# Mutations in a minibinder against a PucR family transcriptional regulator

The target is a PucR family transcriptional regulator from an unclassified Amycolatopsis.

Target sequence: MSDLAALHAVLADPDAVDGFVAPDVDATPARLLRVTALAWADVATDQLVHTEVTDPLTGLPSAAYLRTRLGEIYRGGASEANVLLTVSLDLTSVSGWPRLTAMILAADAVRAVFDTGECYATIGPSAVAVLAERNERLATRGVALRRALNERLSVDPQLRDVARPLVSAVRLPGTHDRACELLTELAHS

Starting binder sequence: NKIFPFLFKVIRYFIRFFRELIDNADDPEEEKELKKTFQFFIKIFYLIFDFLEEIDDDDDDDD

Modelled complex:
């Protein structure tokens, strides 16, 4: 009977409301305040330390981090054991804040599907990349990613008419330098 | 400028919060109501963004 809602209530309020029961979905005001406070504290901390490690819109690692990880893959001779999964959104017909929401939702889908320590990054204003092992689970993870993207993007009516996200697997080239060039090309697509 | 990264973090936490509730909903009616609530708050965030962008532009720039 492990109830995720009960776990969230404990995390949101360590002094937990009297036996908070999972069916009580109307704890929203307190959770919104906590979410806002956590986000504010996070921003204040970032103001003290300026970093280039993560993308400020999505919270995913940066392309620079991914390039470093690729270097490790090539030094270990493991390039054939890995592929680059890419997510491209066609946002050309979308204006305003929904463009940014689409990228946040896409990043959330990537985090949800690749939750075992995989390396991923925002590589452009409409693109995310995942460095994934080439194994029998890859096709299943790709389908799960496409499903997770569609589910998230369909929540906002302004995004339902956007072209479906392009999810593709790209084979790593023979050298690290070629891989970095590939990332630059994919960021512009 | 600094206020938008804060708002992006708030939205990220909010999206994660509602996704977990929706993914663990026990029946279709609860799932439907959670999705409606989520859509409502997304629209509120757009209004907040527009308001804050208006204030930020007045203080920072002169076109």
């Amino acid at each position: 009977m492990s109830d995720l809602a009960a776990l969230h209530a404990v995390l949101a309020d360590p002094d937990a409301v009297d036996g908070f029961v999972a069916p009580d979905v109307d704890a929203t005001p307190a959770r919104l305040l906590r979410v806002t406070a956590l986000a504010w504290a996070d921003v204040a901390t970032d103001q003290l330390v300026h970093t280039e490690v993560t993308d400020p819109l999505t919270g995913l690692p940066s392309a620079a981090y991914l390039r470093t990880r690729l270097g490790e893959i090539y030094r270990g001779g493991a390039s054939e054991a890995n592929v680059l999964l890419t997510v491209s959104l066609d946002l050309t017909s979308v204006s305003g804040w929904p463009r940014l929401t689409a990228m946040i939702l896409a990043a959330d889908a990537v985090r949800a599907v690749f939750d075992t320590g995989e390396c991923y990054a925002t590589i452009g204003p409409s693109a995310v990349a995942v460095l994934a092992e080439r194994n029998e689970r890859l096709a299943t993870r790709g389908v799960a990613l496409r499903r997770a993207l569609n589910e998230r993007l369909s929540v906002d009516p302004q995004l339902r008419d956007v072209a479906r996200p392009l999810v593709s697997a790209v084979r790593l080239p023979g050298t690290h330098d070629r891989a970095c060039e590939l990332l630059t090309e994919l960021a512009h697509s | 400028n600094k206020i938008f990264p804060f708002l992006f973090k708030v939205i990220r936490y909010f999206i994660r919060f509602f996704r977990e509730l929706i993914d663990n909903a026990d029946d279709p009616e609860e799932e439907k109501e959670l999705k409606k609530t989520f859509q409502f708050f997304i629209k509120i965030f757009y209004l907040i963004f527009d308001f804050l962008e208006e204030i930020d532009d007045d203080d920072d720039d002169d076109d």

All structures and binding changes come from a model's prediction of each variant's interface, not from measurement.

## Trial 1: R19F

With R19F in its first helix, the binder is predicted to bind much more tightly. The original arginine forms a salt bridge with target E151 but also lies against the like-charged R152. Phenylalanine packs on both and adds target L105 and V155, while binder D23 gains a salt bridge with R152. The improvement probably comes from covering this partly hydrophobic patch and removing the repulsion. This variant becomes the baseline.

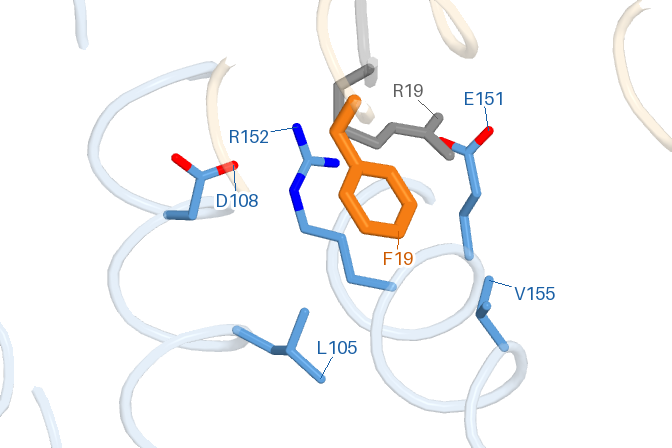
R19F near target L105, E151, R152 and V155, with the old side chain in gray, the new one in orange and target residues in blue. Throughout, dashed lines are the polar contacts of just the one model drawn; the discussion ignores those that don't recur across predictions.

## Trial 2: R12N

R12N, also in the first helix, is computed to be unfavorable. Binder R12 hydrogen-bonds to the backbone of target P56 and L57 and packs on T58, G59 and I104. Asparagine keeps only the L57 bond and the I104 contact, suggesting that it is too short to lie along this target loop. R12 is retained.

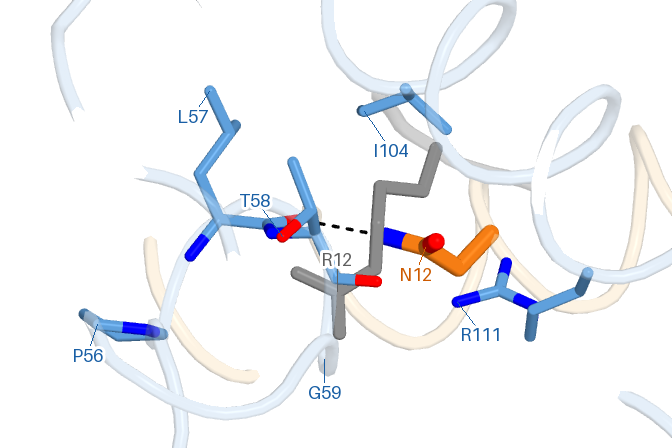
R12N beside the target's P56–G59 loop, I104 and R111.

## Trial 3: F4I, F49H and E53L

A variant combining F4I, F49H and E53L is predicted to bind more weakly. All three original residues pack on target W97, F4 from the first helix and the others from the second. Afterward the pose shifts, and of the three only H49 stays in contact. A looser enclosure of the tryptophan may explain the loss, although no single mutation can be blamed. The baseline stands.

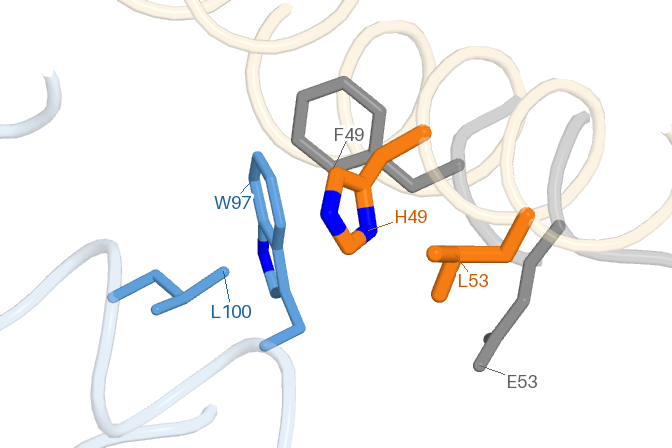
F49H and E53L with target W97 and L100.

## Trial 4: L21K, I44E and F51E

Together, L21K, I44E and F51E are computed to be favorable. Binder L21 only grazes target R31, and I44 and F51, on the second helix, have no lasting target contact. The new residues add no attractive contact, and E51 even sits near the like-charged target D3. In the shifted pose, binder I11 packs on target I104 and binder R16 moves away from target R111.

Charged residues generally suit exposed positions better than hydrophobic ones, which may help here, but the contacts do not clearly explain the gain. All three mutations enter the baseline.

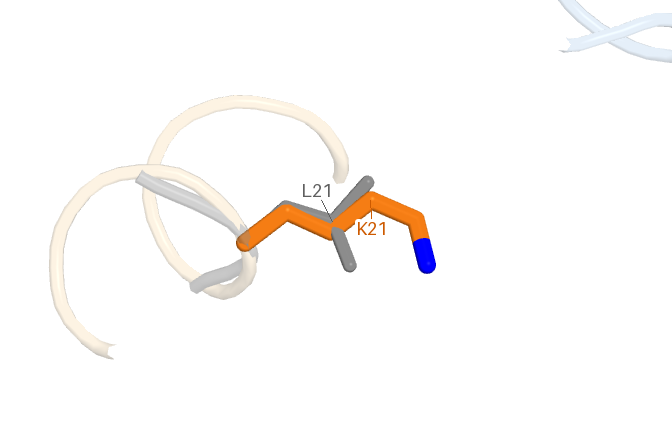
L21K, with the old binder laid onto the new pose and no target residue near enough to draw.

## Trial 5: K9H

K9H leaves predicted binding essentially unchanged. Binder K9, on the first helix, forms a salt bridge with target D46, hydrogen-bonds to the backbone of D42 and packs on D42 and V43. Histidine loses all of these as the pose shifts, so they appear dispensable despite the good charge match. The baseline keeps K9.

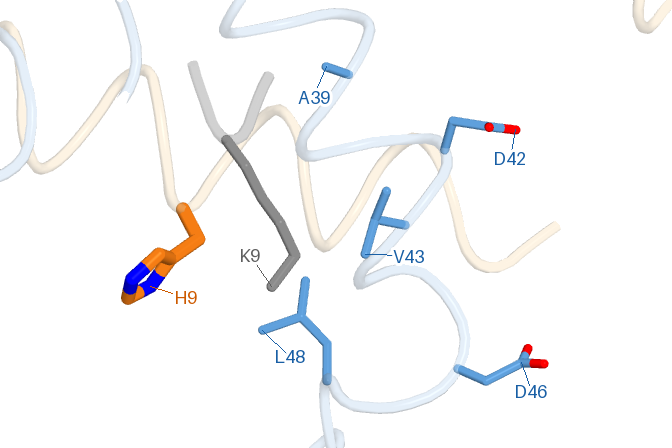
K9H near target A39, D42, V43 and D46.

## Trial 6: R12T, F19Y and I22A

The combination of R12T, F19Y and I22A is computed to be strongly unfavorable. In the baseline, R12 lies along the target's P56–G59 loop, F19 covers L105, R152 and V155, and I22 just brushes E151. The variant cannot be placed reliably on the target, so its contacts are unknown. Shortening residue 12 or adding a hydroxyl at the hydrophobic patch could each contribute, but the effects cannot be separated. None of these mutations is kept.

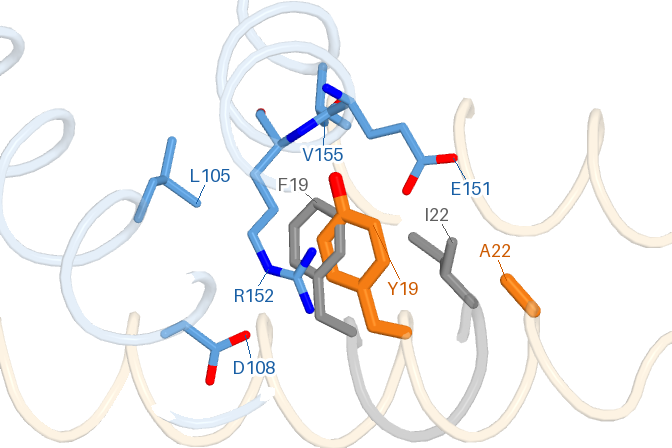
F19Y and I22A with target L105, D108, E151, R152 and V155.

## Trial 7: F19M

With F19M alone, the binder is predicted to bind much more weakly. Methionine still packs on target R152 and V155 but loses L105. The pose shifts, binder I42 and Y46 lose their packing on target T101, and binder F8 leaves W97. Hydrophobicity alone therefore seems insufficient, and the broad, rigid ring probably fills the site in a way that a flexible chain cannot. F19 stays.

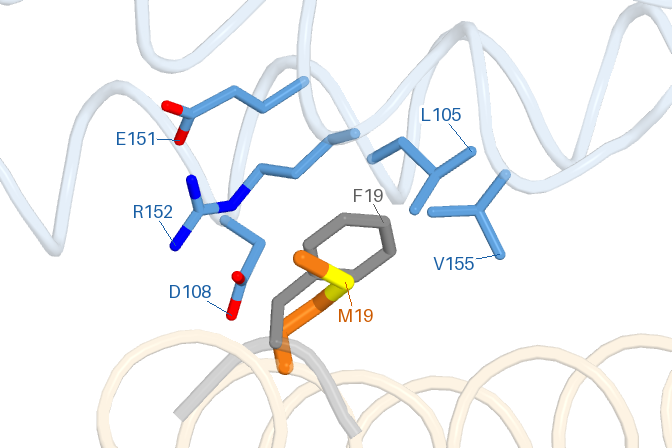
F19M among target L105, D108, E151, R152 and V155.

## Trial 8: K35P, I48S and D50T

Introducing K35P, I48S and D50T into the second helix is computed to be highly unfavorable. Binder K35 normally pairs with target E151 and packs on V155, D50 hydrogen-bonds to target W97, and I48 makes no stable contact. No dependable pose emerges for the variant. Proline removes the charge and tends to break helices, making it a plausible cause, though it is not tested alone. The baseline is unchanged.

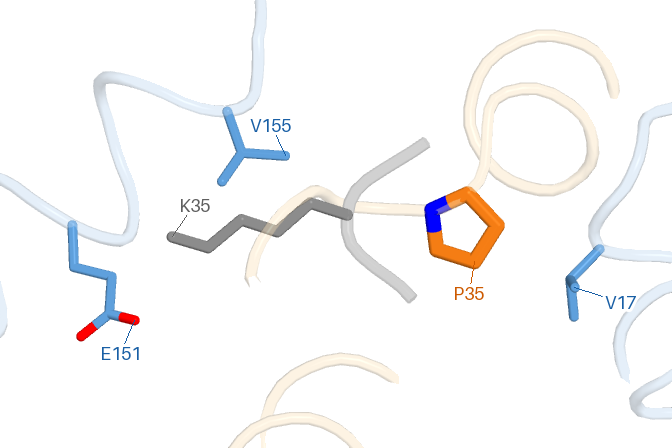
K35P near target V17, E151 and V155, with the variant laid onto the earlier design's pose.

## Trial 9: F14Y

Predicted binding is about the same after F14Y. Binder F14, on the first helix, has no persistent target contact, and the tyrosine only skims target H8 in a shifted pose. The added hydroxyl apparently finds no useful partner, and the mutation is not adopted.

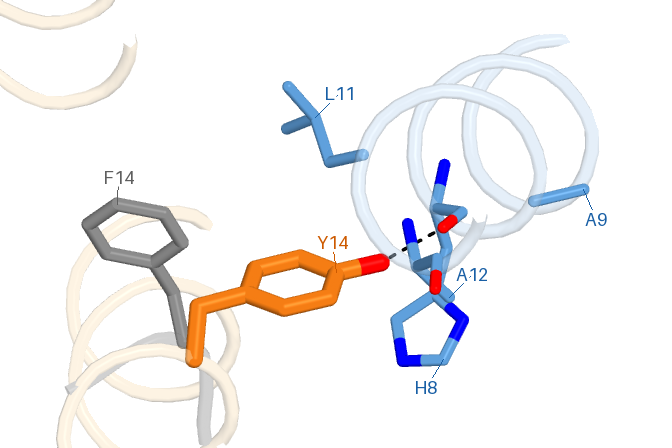
F14Y near target H8, A9, L11 and A12, with the old binder laid onto the new pose.

## Trial 10: R12G, F41I and E53R

The variant carrying R12G, F41I and E53R is predicted to bind far more weakly. Glycine gives up the target's P56–G59 loop and scarcely reaches I104. On the second helix, residue 41 trades target V10 and A16 for T28, while R53 packs on W97 as the glutamate did. The pose shifts, and binder Y46 loses its packing on target D156.

Removing the R12 side chain is a likely contributor, given the R12N result, and glycine may also destabilize the helix. The other mutations may share responsibility, and all three are discarded.

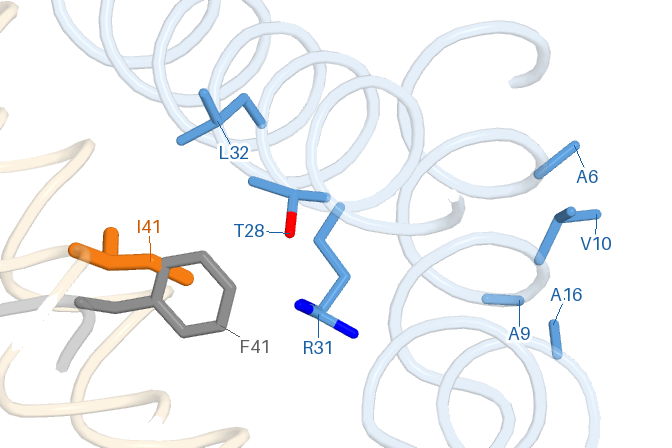
F41I with target V10, A16, T28, R31 and L32.

## Trial 11: I11L, F41Y and Y46I

I11L, F41Y and Y46I are jointly computed to be unfavorable. In a shifted pose, binder L11 keeps target I104 and adds W97. Y41 leaves target V10 and A16 to pack on T28, R31 and L32 and hydrogen-bond to the D24 backbone.

Binder Y46 packs on target W97, P98, T101 and D156 and hydrogen-bonds to the last two, whereas isoleucine retains only W97. Binder D50 also loses its bond to W97. The loss of the tyrosine's ring and hydroxyl may outweigh the new contacts, but this trial does not isolate it. The baseline is retained.

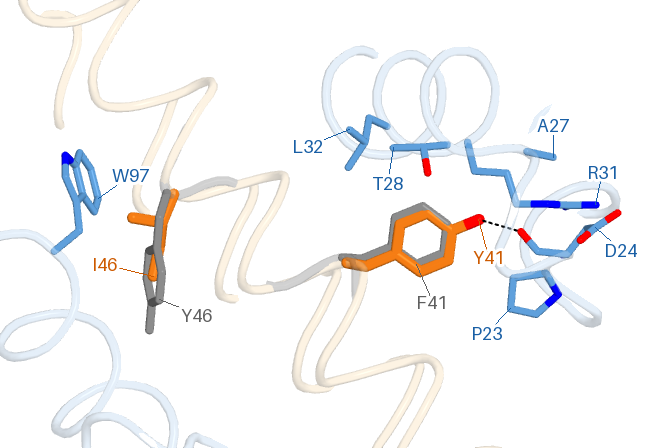
F41Y and Y46I with target D24, T28, R31, L32 and W97, the old binder laid onto the new pose.

## Trial 12: F49M

F49M is computed to be neutral. Both side chains pack on target W97 from the binder's second helix. Unlike position 19, this site seems to accept a flexible hydrophobic chain in place of a ring. With no gain, F49 remains.

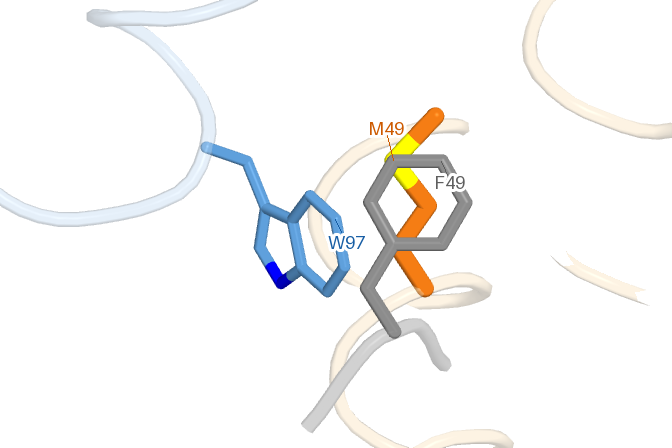
F49M beside target W97.

## Trial 13: V10I

The V10I variant is predicted to bind about as tightly as the baseline. Binder V10, on the first helix, makes only marginal contact with target A39. The larger isoleucine packs on T36 and A39, and the shifted pose brings binder F17 against target L11. This extra packing appears to add little, and V10 is kept.

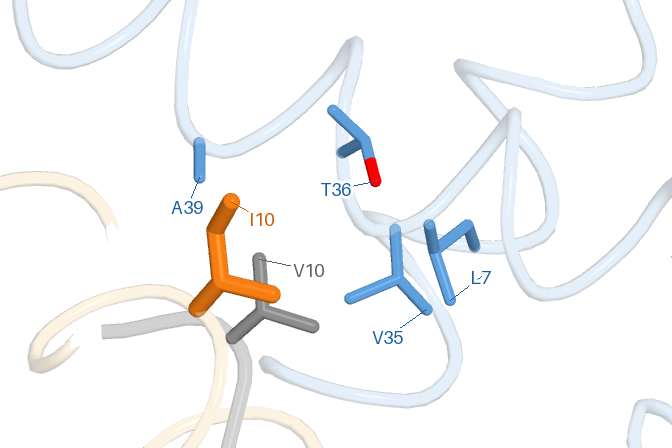
V10I near target L7, V35, T36 and A39.

## Trial 14: F40H

F40H makes no appreciable difference to predicted binding. Neither side chain at this second-helix position holds a target contact, which probably explains the tolerance. The pose shifts and binder F45 gains packing on target L32, but the mutation is not carried forward.

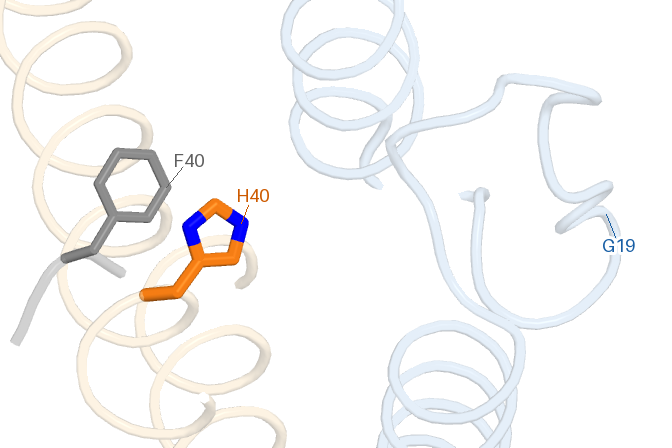
F40H with target G19.

## Trial 15: E51D

Shortening binder residue 51 through E51D is computed to have little effect. Aspartate no longer approaches the like-charged target D3, while binder E53 loses its packing on W97 as the pose shifts. These changes may cancel, or both may be minor. E51 stays in the baseline.

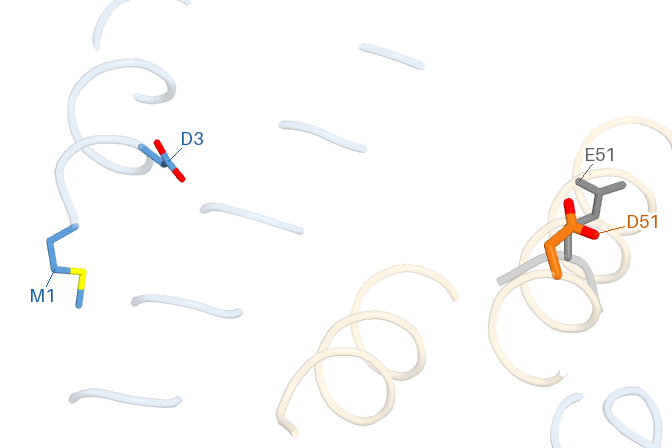
E51D near target M1 and D3.

## Trial 16: F8V

With F8V in the first helix, the binder is predicted to bind more tightly. F8 packs on target L57, W97 and L100, and valine keeps L57 and W97. The pose shifts so that binder F4 takes over L100, and binder L7 and I11 both meet W97. The smaller side chain may let its neighbors settle around the tryptophan.

Binder R12 meanwhile loses its G59 contact and its hydrogen bonds to the P56 and L57 backbone, so those bonds are evidently not essential in this pose. F8V joins the baseline.

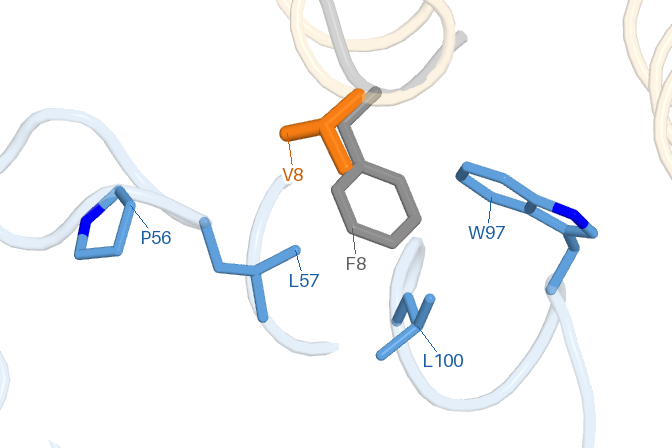
F8V with target P56, L57, W97 and L100.

## Trial 17: V10L

Predicted binding holds level with V10L. Binder V10 now packs on target T36, and leaucine's longer reach adds V35 and A39. As with isoleucine, more contact on this helix brings no computed benefit, so the valine is retained.

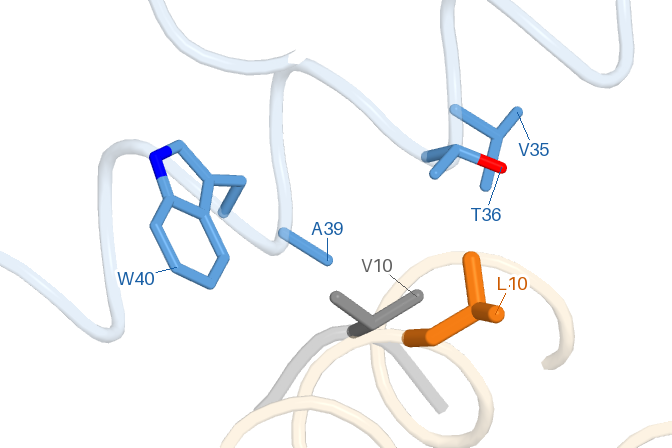
V10L beside target V35, T36, A39 and W40.

## Final design and target preferences

The best design is the trial 16 variant, which carries F8V, R19F, L21K, I44E and F51E. It has a confidently modelled interface and is predicted to bind much more tightly than the starting binder.

Final binder sequence: NKIFPFLVKVIRYFIRFFFEKIDNADDPEEEKELKKTFQFFIKEFYLIFDELEEIDDDDDDDD

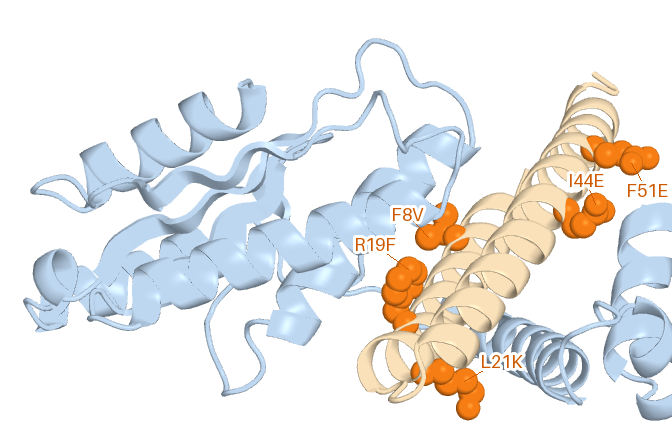
The final complex, with the target in pale blue, the binder in pale orange and side chains that differ from the start as orange spheres.

The predictions most clearly favor phenylalanine at binder position 19, against target L105, R152 and V155, where arginine and methionine both fare much worse. Around it, binder D23, K35 and R16 form salt bridges with target R152, E151 and D108, respectively, although their individual value is untested.

Target W97 is the other focus, surrounded by binder F4, L7, V8, I11, Y46, F49 and E53. The predictions favor largely hydrophobic packing here, with valine preferred to phenylalanine at position 8 and methionine tolerated at 49. They also support keeping the long arginine at 12, against target T58 and I104. Evidence from combined mutations suggests keeping Y46, whose hydroxyl can bond to target T101 and D156.

Away from the main contacts, charged residues at binder positions 21, 44 and 51 are favored as a group. The substitutions tried at 9, 10, 14 and 40 make little computed difference. The predictions argue against losing the ring at 19 or shortening residue 12 and, less certainly, against stripping contacts from W97 or placing proline in the second helix.